User: The target is bile acid 7-alpha dehydratase from Actinomycetes.

Target sequence: MTPTLEQRIARLEAIEAIKVLKHRYLRACDHKDPEGFRAAFVARGAVVDYGPKIGRFEDADGVTEVYRRMALQRREGAYVVLDMHHGLHPDIEVLSGTEARGRWTLRFRQVTLADRMERVSTIEYDDRYVVEDGAWRISSCHVRTLWTLATPLAEGADITETLS

Starting nanobody, numbered sequentially: QVQLQESGGGLVQPGGSLRLSCAASGTISDSPFLGWYRQAPGKERELVASILGETDTNYAESVEGRFTISRDNVKNTLYLQMNSLKPEDTAMYYCRDFQRGSWGQGTQVTVSS

Folding the sequences together gives this model.
């Protein structure tokens, strides 16, 4: 069956909308924006699996609270966990007008000032997306870490954050 | 499917202590993140303490130094030791499993002279 022009355009628009959704989610992570983080997921029943150490969440409210706890730590008014999420290589398959799946590679960089460590991880996302109230949302997010390089910050390294 | 049940609340005088327990109907070893919330009348539910694994704890500023969260994965129980209680600690206390999104039904703590 040859898809109509309208079907081809709708598929391309869905792919672009899903890319924007994921980029907004990653930006929210880096910008200390738990409301933006939460808004990327369906209202109820999102499944988020961050692997064996962090575990599986059966609702996005729970993972959002963990995000608040882990990412928004402050000392003397300044954030002390600094993140950068580079989402790469999207491979998005539109399954229907309301369902899609996607795989992404993530280069995740985190600096933790309490122990003065930098961690860079190669991570794979395995996502599912649905349309909810006229917008694409993440319905499941499975994270698999392939490897992490952990390095002490160099002696005398100076890090200035301006998000606070 | 996992159910949580809080206990150990009650009436106590200022300066007193209580130990809250939260019993889970299933294993909590698969739930690294657990916490205690409280809700005073007319207020929103607020996070009081959380624990990641067995030793990584975090506390609200208002209770730091007075409250201690701990867990026993063999007994599938989360604890909140509350010392030096103040009237402003009066609230319904809830435990939460962040992974499963589960809440208990709450246990009342009342601090009054």

Reply: Every structure and binding effect here is a computed prediction rather than a measurement.

User: What does N58→S in the binder's CDR2 do?

Reply: Predicted affinity increases, and this design becomes the incumbent. Asparagine and serine both only graze target R69, but binder F33 gains contact with target E65, and binder L52 with target I54. The benefit may be indirect, through how the neighboring residues settle.

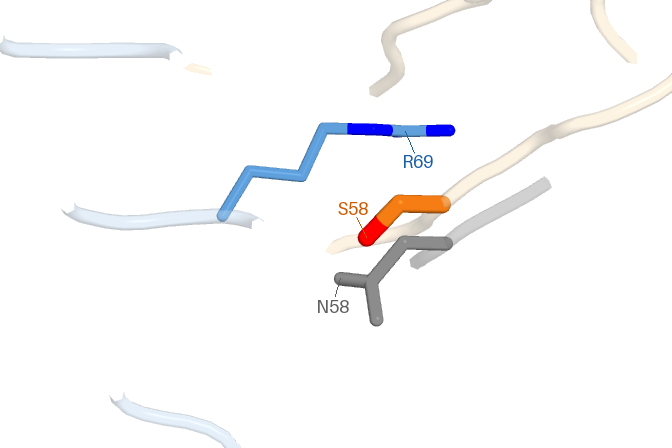
N58→S near target R69, with the old side chain gray, the new one orange and target residues blue. In every panel, a dashed line is a polar contact in that particular model; only those that persist from model to model count as bonds in the text.

User: And S58→V at the same position?

Reply: Predicted affinity is about the same, so serine stays. Valine rests against target R69, which serine hardly reaches, but the added contact brings no evident benefit.

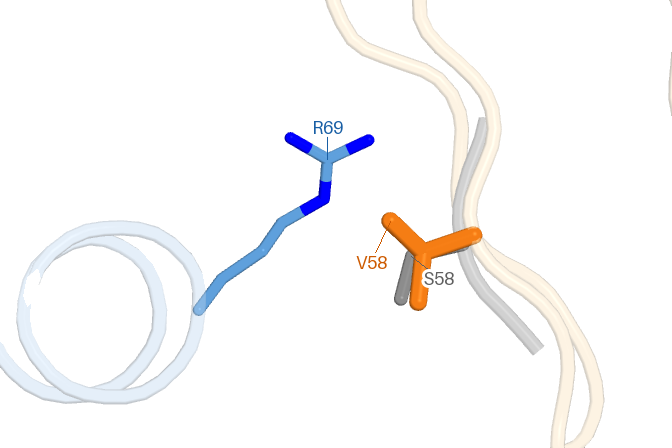
S58→V with target R69.

User: What about Q99→N in CDR3?

Reply: This swap increases predicted affinity, giving a new incumbent with S58 and N99. Glutamine hydrogen-bonds to the backbone of target I54 and lies against target R56 and F57. Asparagine, one carbon shorter, bonds to the backbones of both I54 and R56, keeping the F57 contact and a main-chain hydrogen bond with target E58. The shorter amide seems to fit this loop better. Binder P32 also gains target K53 and I54, while binder L52 leaves I54.

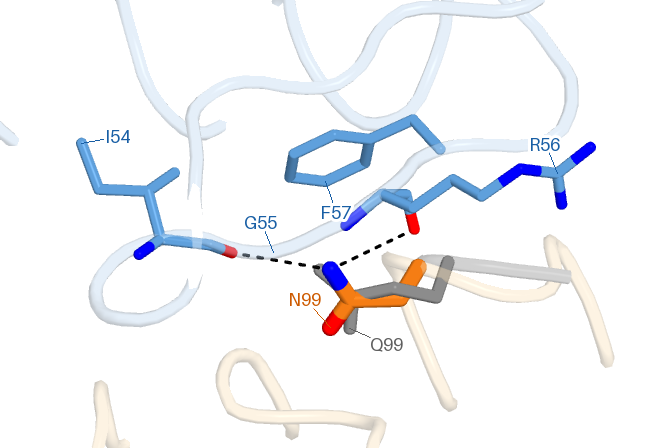
Q99→N with target I54, G55, R56 and F57.

User: How does F33→T in CDR1 fare?

Reply: There is little change in predicted affinity, and the incumbent keeps F33. The ring lies against target F57 and the helix residues E65, V66 and R69, whereas threonine keeps only V66. The contacts don't explain why so much packing can go at so little cost.

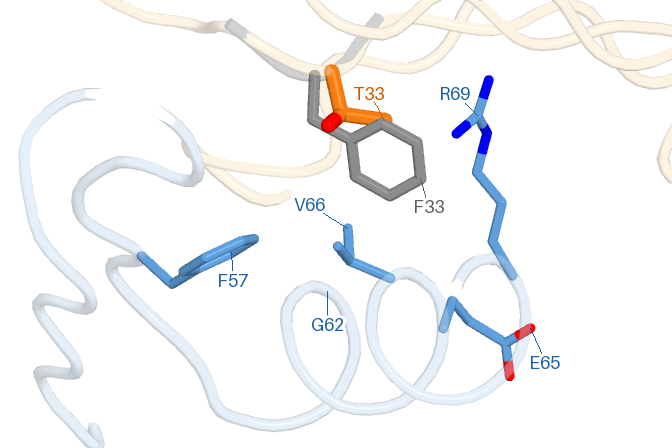
F33→T with target F57, G62, E65, V66 and R69.

User: And F33→P?

Reply: Predicted affinity decreases sharply. Proline keeps target F57 and V66 but loses E65 and R69. Binder P32 also comes away from target K53, I54 and G55, and new contacts by binder S58, F98 and N99 do not compensate. A second consecutive proline may constrain CDR1 enough to displace its neighbor.

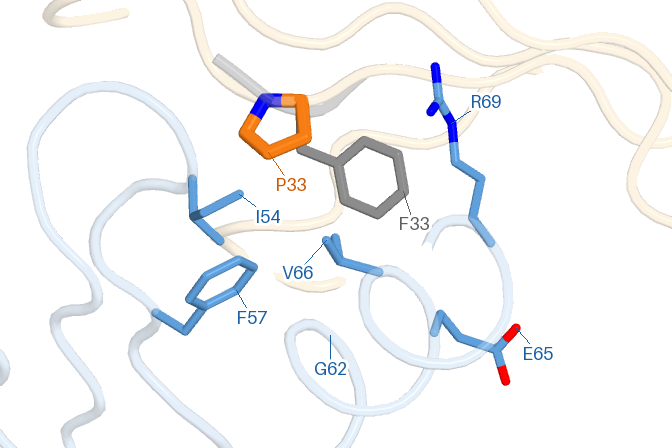
F33→P with target I54, F57, G62, E65, V66 and R69.

User: What happens with R100→L in CDR3?

Reply: A large decrease in predicted affinity follows, and the design has no reliable docked position. Arginine only brushes target E58, but its positive charge may complement that acidic residue in a way leucine cannot.

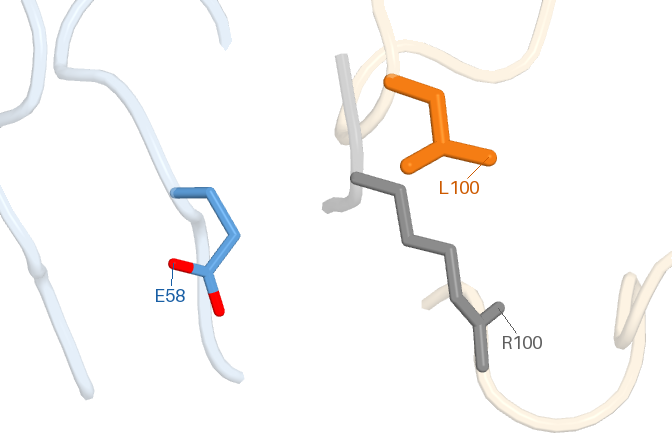
R100→L with target E58.

User: And R100→K?

Reply: Predicted affinity holds roughly steady, and R100 stays. Lysine makes the same marginal contact with target E58 and retains the charge, which fits an electrostatic role. Binder L52 loses its contact with target M70 at no apparent cost.

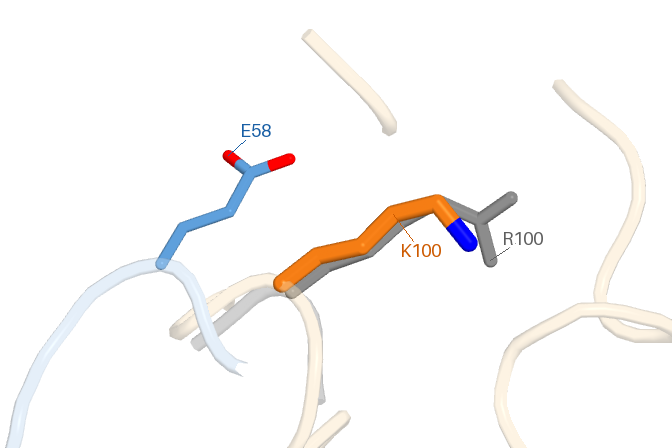
R100→K with target E58.

User: What does S50→E in CDR2 do?

Reply: It decreases predicted affinity greatly. Serine's hydrogen bond to target R69 gives way to packing and a salt bridge, and binder L52 loses target M70. The charge pairing looks attractive, but binder D56 already forms a salt bridge with R69 in the incumbent. A second, longer acid may crowd the site or be costly to strip of water.

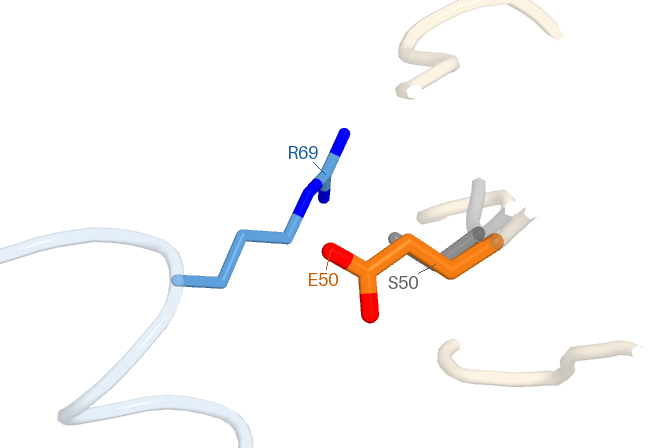
S50→E with target R69.

User: How about F33→W in CDR1?

Reply: Predicted affinity decreases steeply. Tryptophan keeps target V66 and R69 and reaches M70, but gives up F57 and E65, while binder L52 loses M70. The larger ring may fit poorly, since lost contacts alone would not explain why threonine is tolerated.

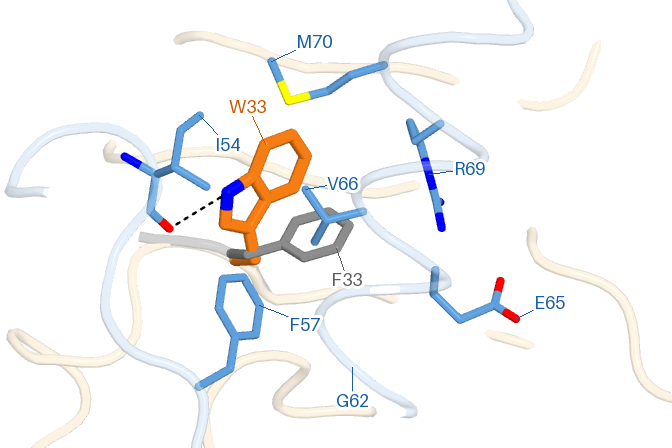
F33→W with target I54, F57, G62, E65, V66, R69 and M70.

User: What about L52→N in CDR2?

Reply: The decrease in predicted affinity is large. Leucine sits against target M70, while asparagine merely skims target K53. Binder F33 trades target E65 and R69 for I54, binder P32 loses K53, and binder F98 gains V66. A polar side chain here seems to unsettle the surrounding hydrophobic packing.

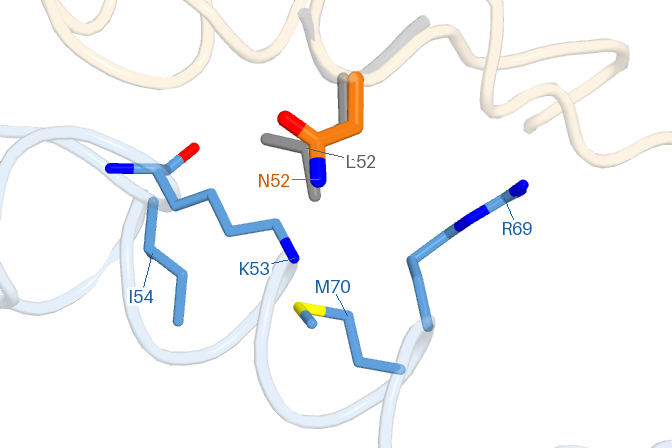
L52→N with target K53, I54, R69 and M70.

User: And S58→N, restoring the original CDR2 residue?

Reply: Predicted affinity decreases, so S58 remains. Asparagine now presses against target R69, and binder L52 loses target M70. Each of those changes is harmless in another design, so the contacts leave the cause unclear, but serine is favored over asparagine with either residue at binder position 99.

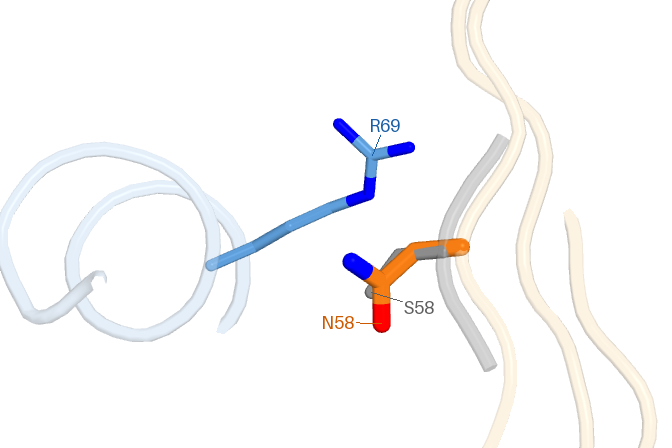
S58→N with target R69.

User: What does N99→W in CDR3 do?

Reply: Predicted affinity decreases dramatically, with no trustworthy binding geometry. Tryptophan removes the amide that bonds to the backbone of target I54 and R56, and its bulky ring probably cannot fit against that loop.

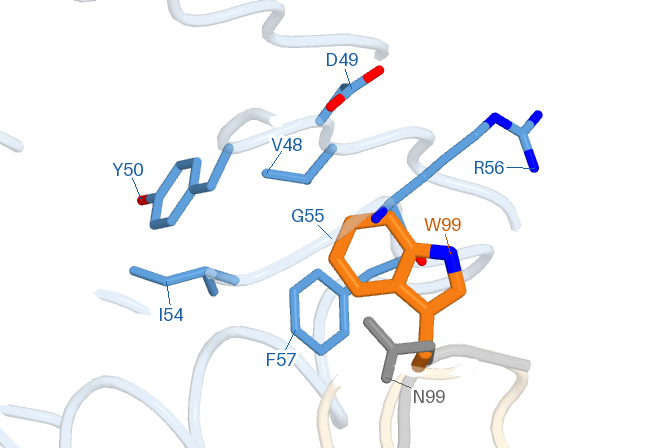
N99→W, laid onto the earlier design's pose, with target V48, D49, Y50, I54, G55, R56 and F57.

User: And its neighbor, F98→N?

Reply: This brings a steep decrease in predicted affinity. Phenylalanine lies against target E65, whereas asparagine makes only glancing contact with target F57 and G62. The ring likely supplies a broad surface against the helix that a small polar group cannot replace.

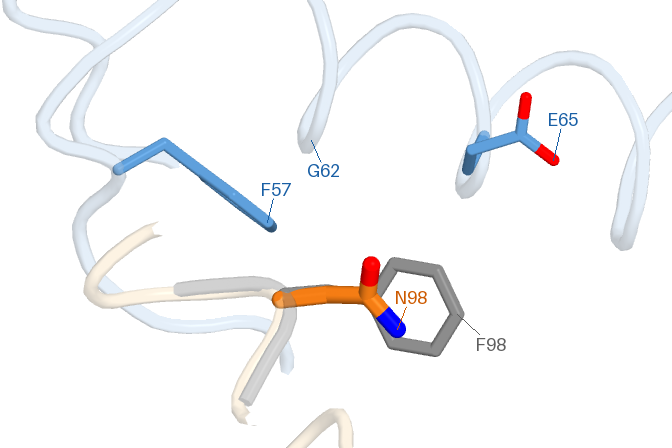
F98→N with target F57, G62 and E65.

User: How does L52→D in CDR2 fare?

Reply: Predicted affinity decreases by a wide margin. Aspartate exchanges leucine's contact with target M70 for a salt bridge to target R69. Binder F33 picks up target I54 and M70, while binder P32 loses K53, I54 and G55. As with asparagine, a polar replacement appears to disturb CDR1 packing, and the salt bridge does not make up for it.

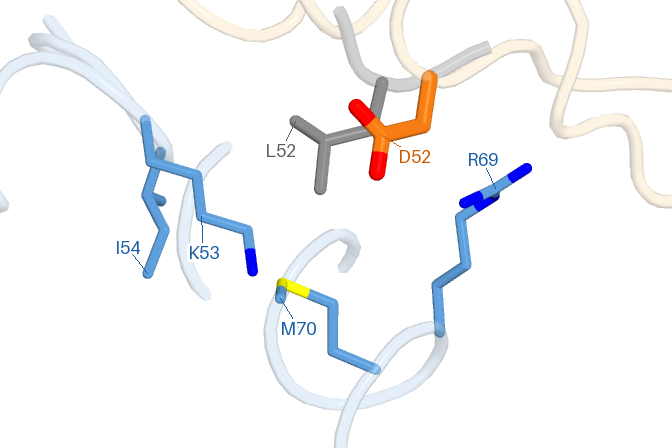
L52→D with target K53, I54, R69 and M70.

User: What about R100→N in CDR3?

Reply: It causes a large decrease in predicted affinity. Asparagine grazes target E58 just as arginine does, so direct contact does not account for it. With lysine tolerated and both neutral replacements costly, a long, positively charged side chain seems to be what matters.

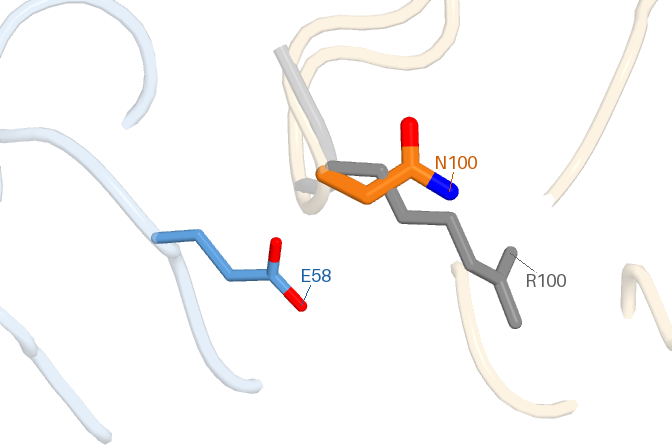
R100→N with target E58.

User: And P32→I in CDR1?

Reply: Predicted affinity decreases substantially. Proline nestles against target K53, I54 and G55, but isoleucine retains only I54. Binder N99 also loses its hydrogen bond to the I54 backbone, suggesting that proline's compact, rigid ring helps both binder loops meet this target loop.

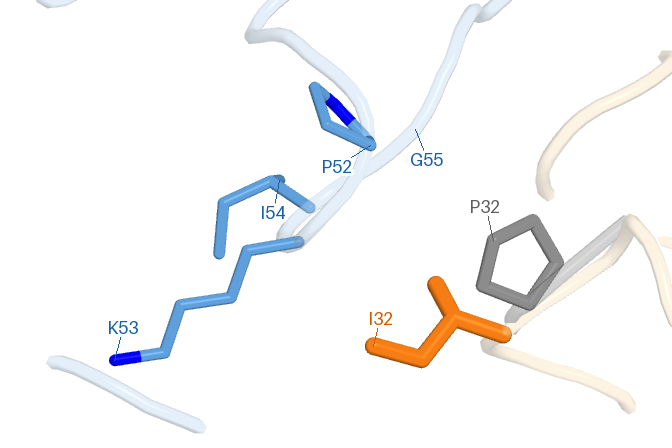
P32→I with target P52, K53, I54 and G55.

User: What happens with N99→I in CDR3?

Reply: The design shows a large decrease in predicted affinity and cannot be placed on the target with confidence. Isoleucine is close to asparagine in size, but its side chain cannot hydrogen-bond to the backbone of target I54 or R56. Together with tryptophan, it points to a need for polar chemistry here.

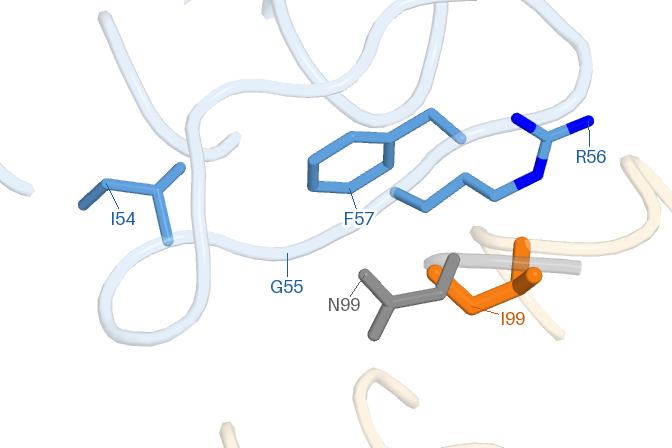
N99→I with target I54, G55, R56 and F57.

User: And F33→L in CDR1?

Reply: Predicted affinity decreases sharply. Of the ring's partners, target F57, E65, V66 and R69, leucine keeps only a faint touch on V66, and binder L52 loses target M70. Firm contact with V66 may separate leucine from threonine, but it cannot be sufficient, since proline and tryptophan keep it too.

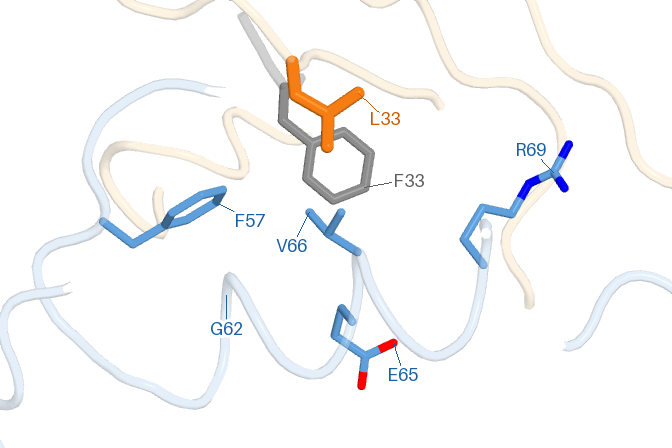
F33→L with target F57, G62, E65, V66 and R69.

User: Which design is best overall, and what does this target want from a binder?

Reply: The best carries N58→S and Q99→N. Its predicted affinity increases greatly over the start, and its modelled interface is moderately confident.

Final sequence: QVQLQESGGGLVQPGGSLRLSCAASGTISDSPFLGWYRQAPGKERELVASILGETDTSYAESVEGRFTISRDNVKNTLYLQMNSLKPEDTAMYYCRDFNRGSWGQGTQVTVSS

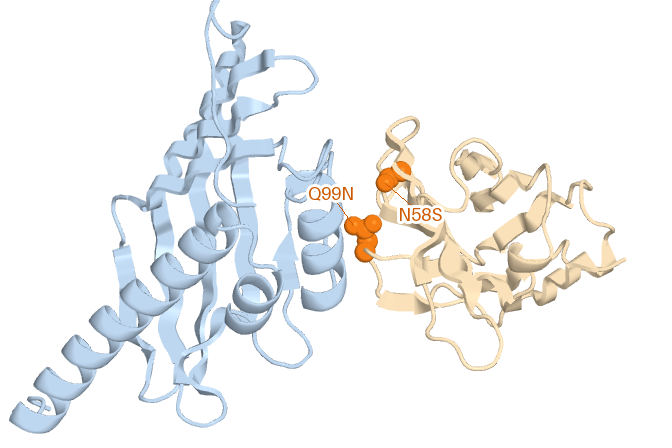
The whole final complex, with the target pale blue, the binder pale orange and side chains that differ from the start as orange spheres.

The predictions favor a binder that holds both the target's K53 to E58 loop and its E65 to M70 helical surface. Against the loop, they favor a short amide at binder position 99 for backbone hydrogen bonds, proline at 32 for close packing, and arginine or lysine at 100 near target E58.

Against the helix, they favor phenylalanine at binder position 98, hydrophobic leucine at 52, and phenylalanine at 33, where threonine does about as well. Target R69 is held by the binder's small S50 and by D56, which is never swapped. Serine or valine suits binder position 58 better than asparagine.

They disfavor extra acids at binder positions 50 and 52, even when a salt bridge forms, along with small polar residues at 52 or 98, hydrophobic ones at 99 and neutral ones at 100. Isoleucine at 32 and proline, leucine or tryptophan at 33 are also predicted to weaken binding.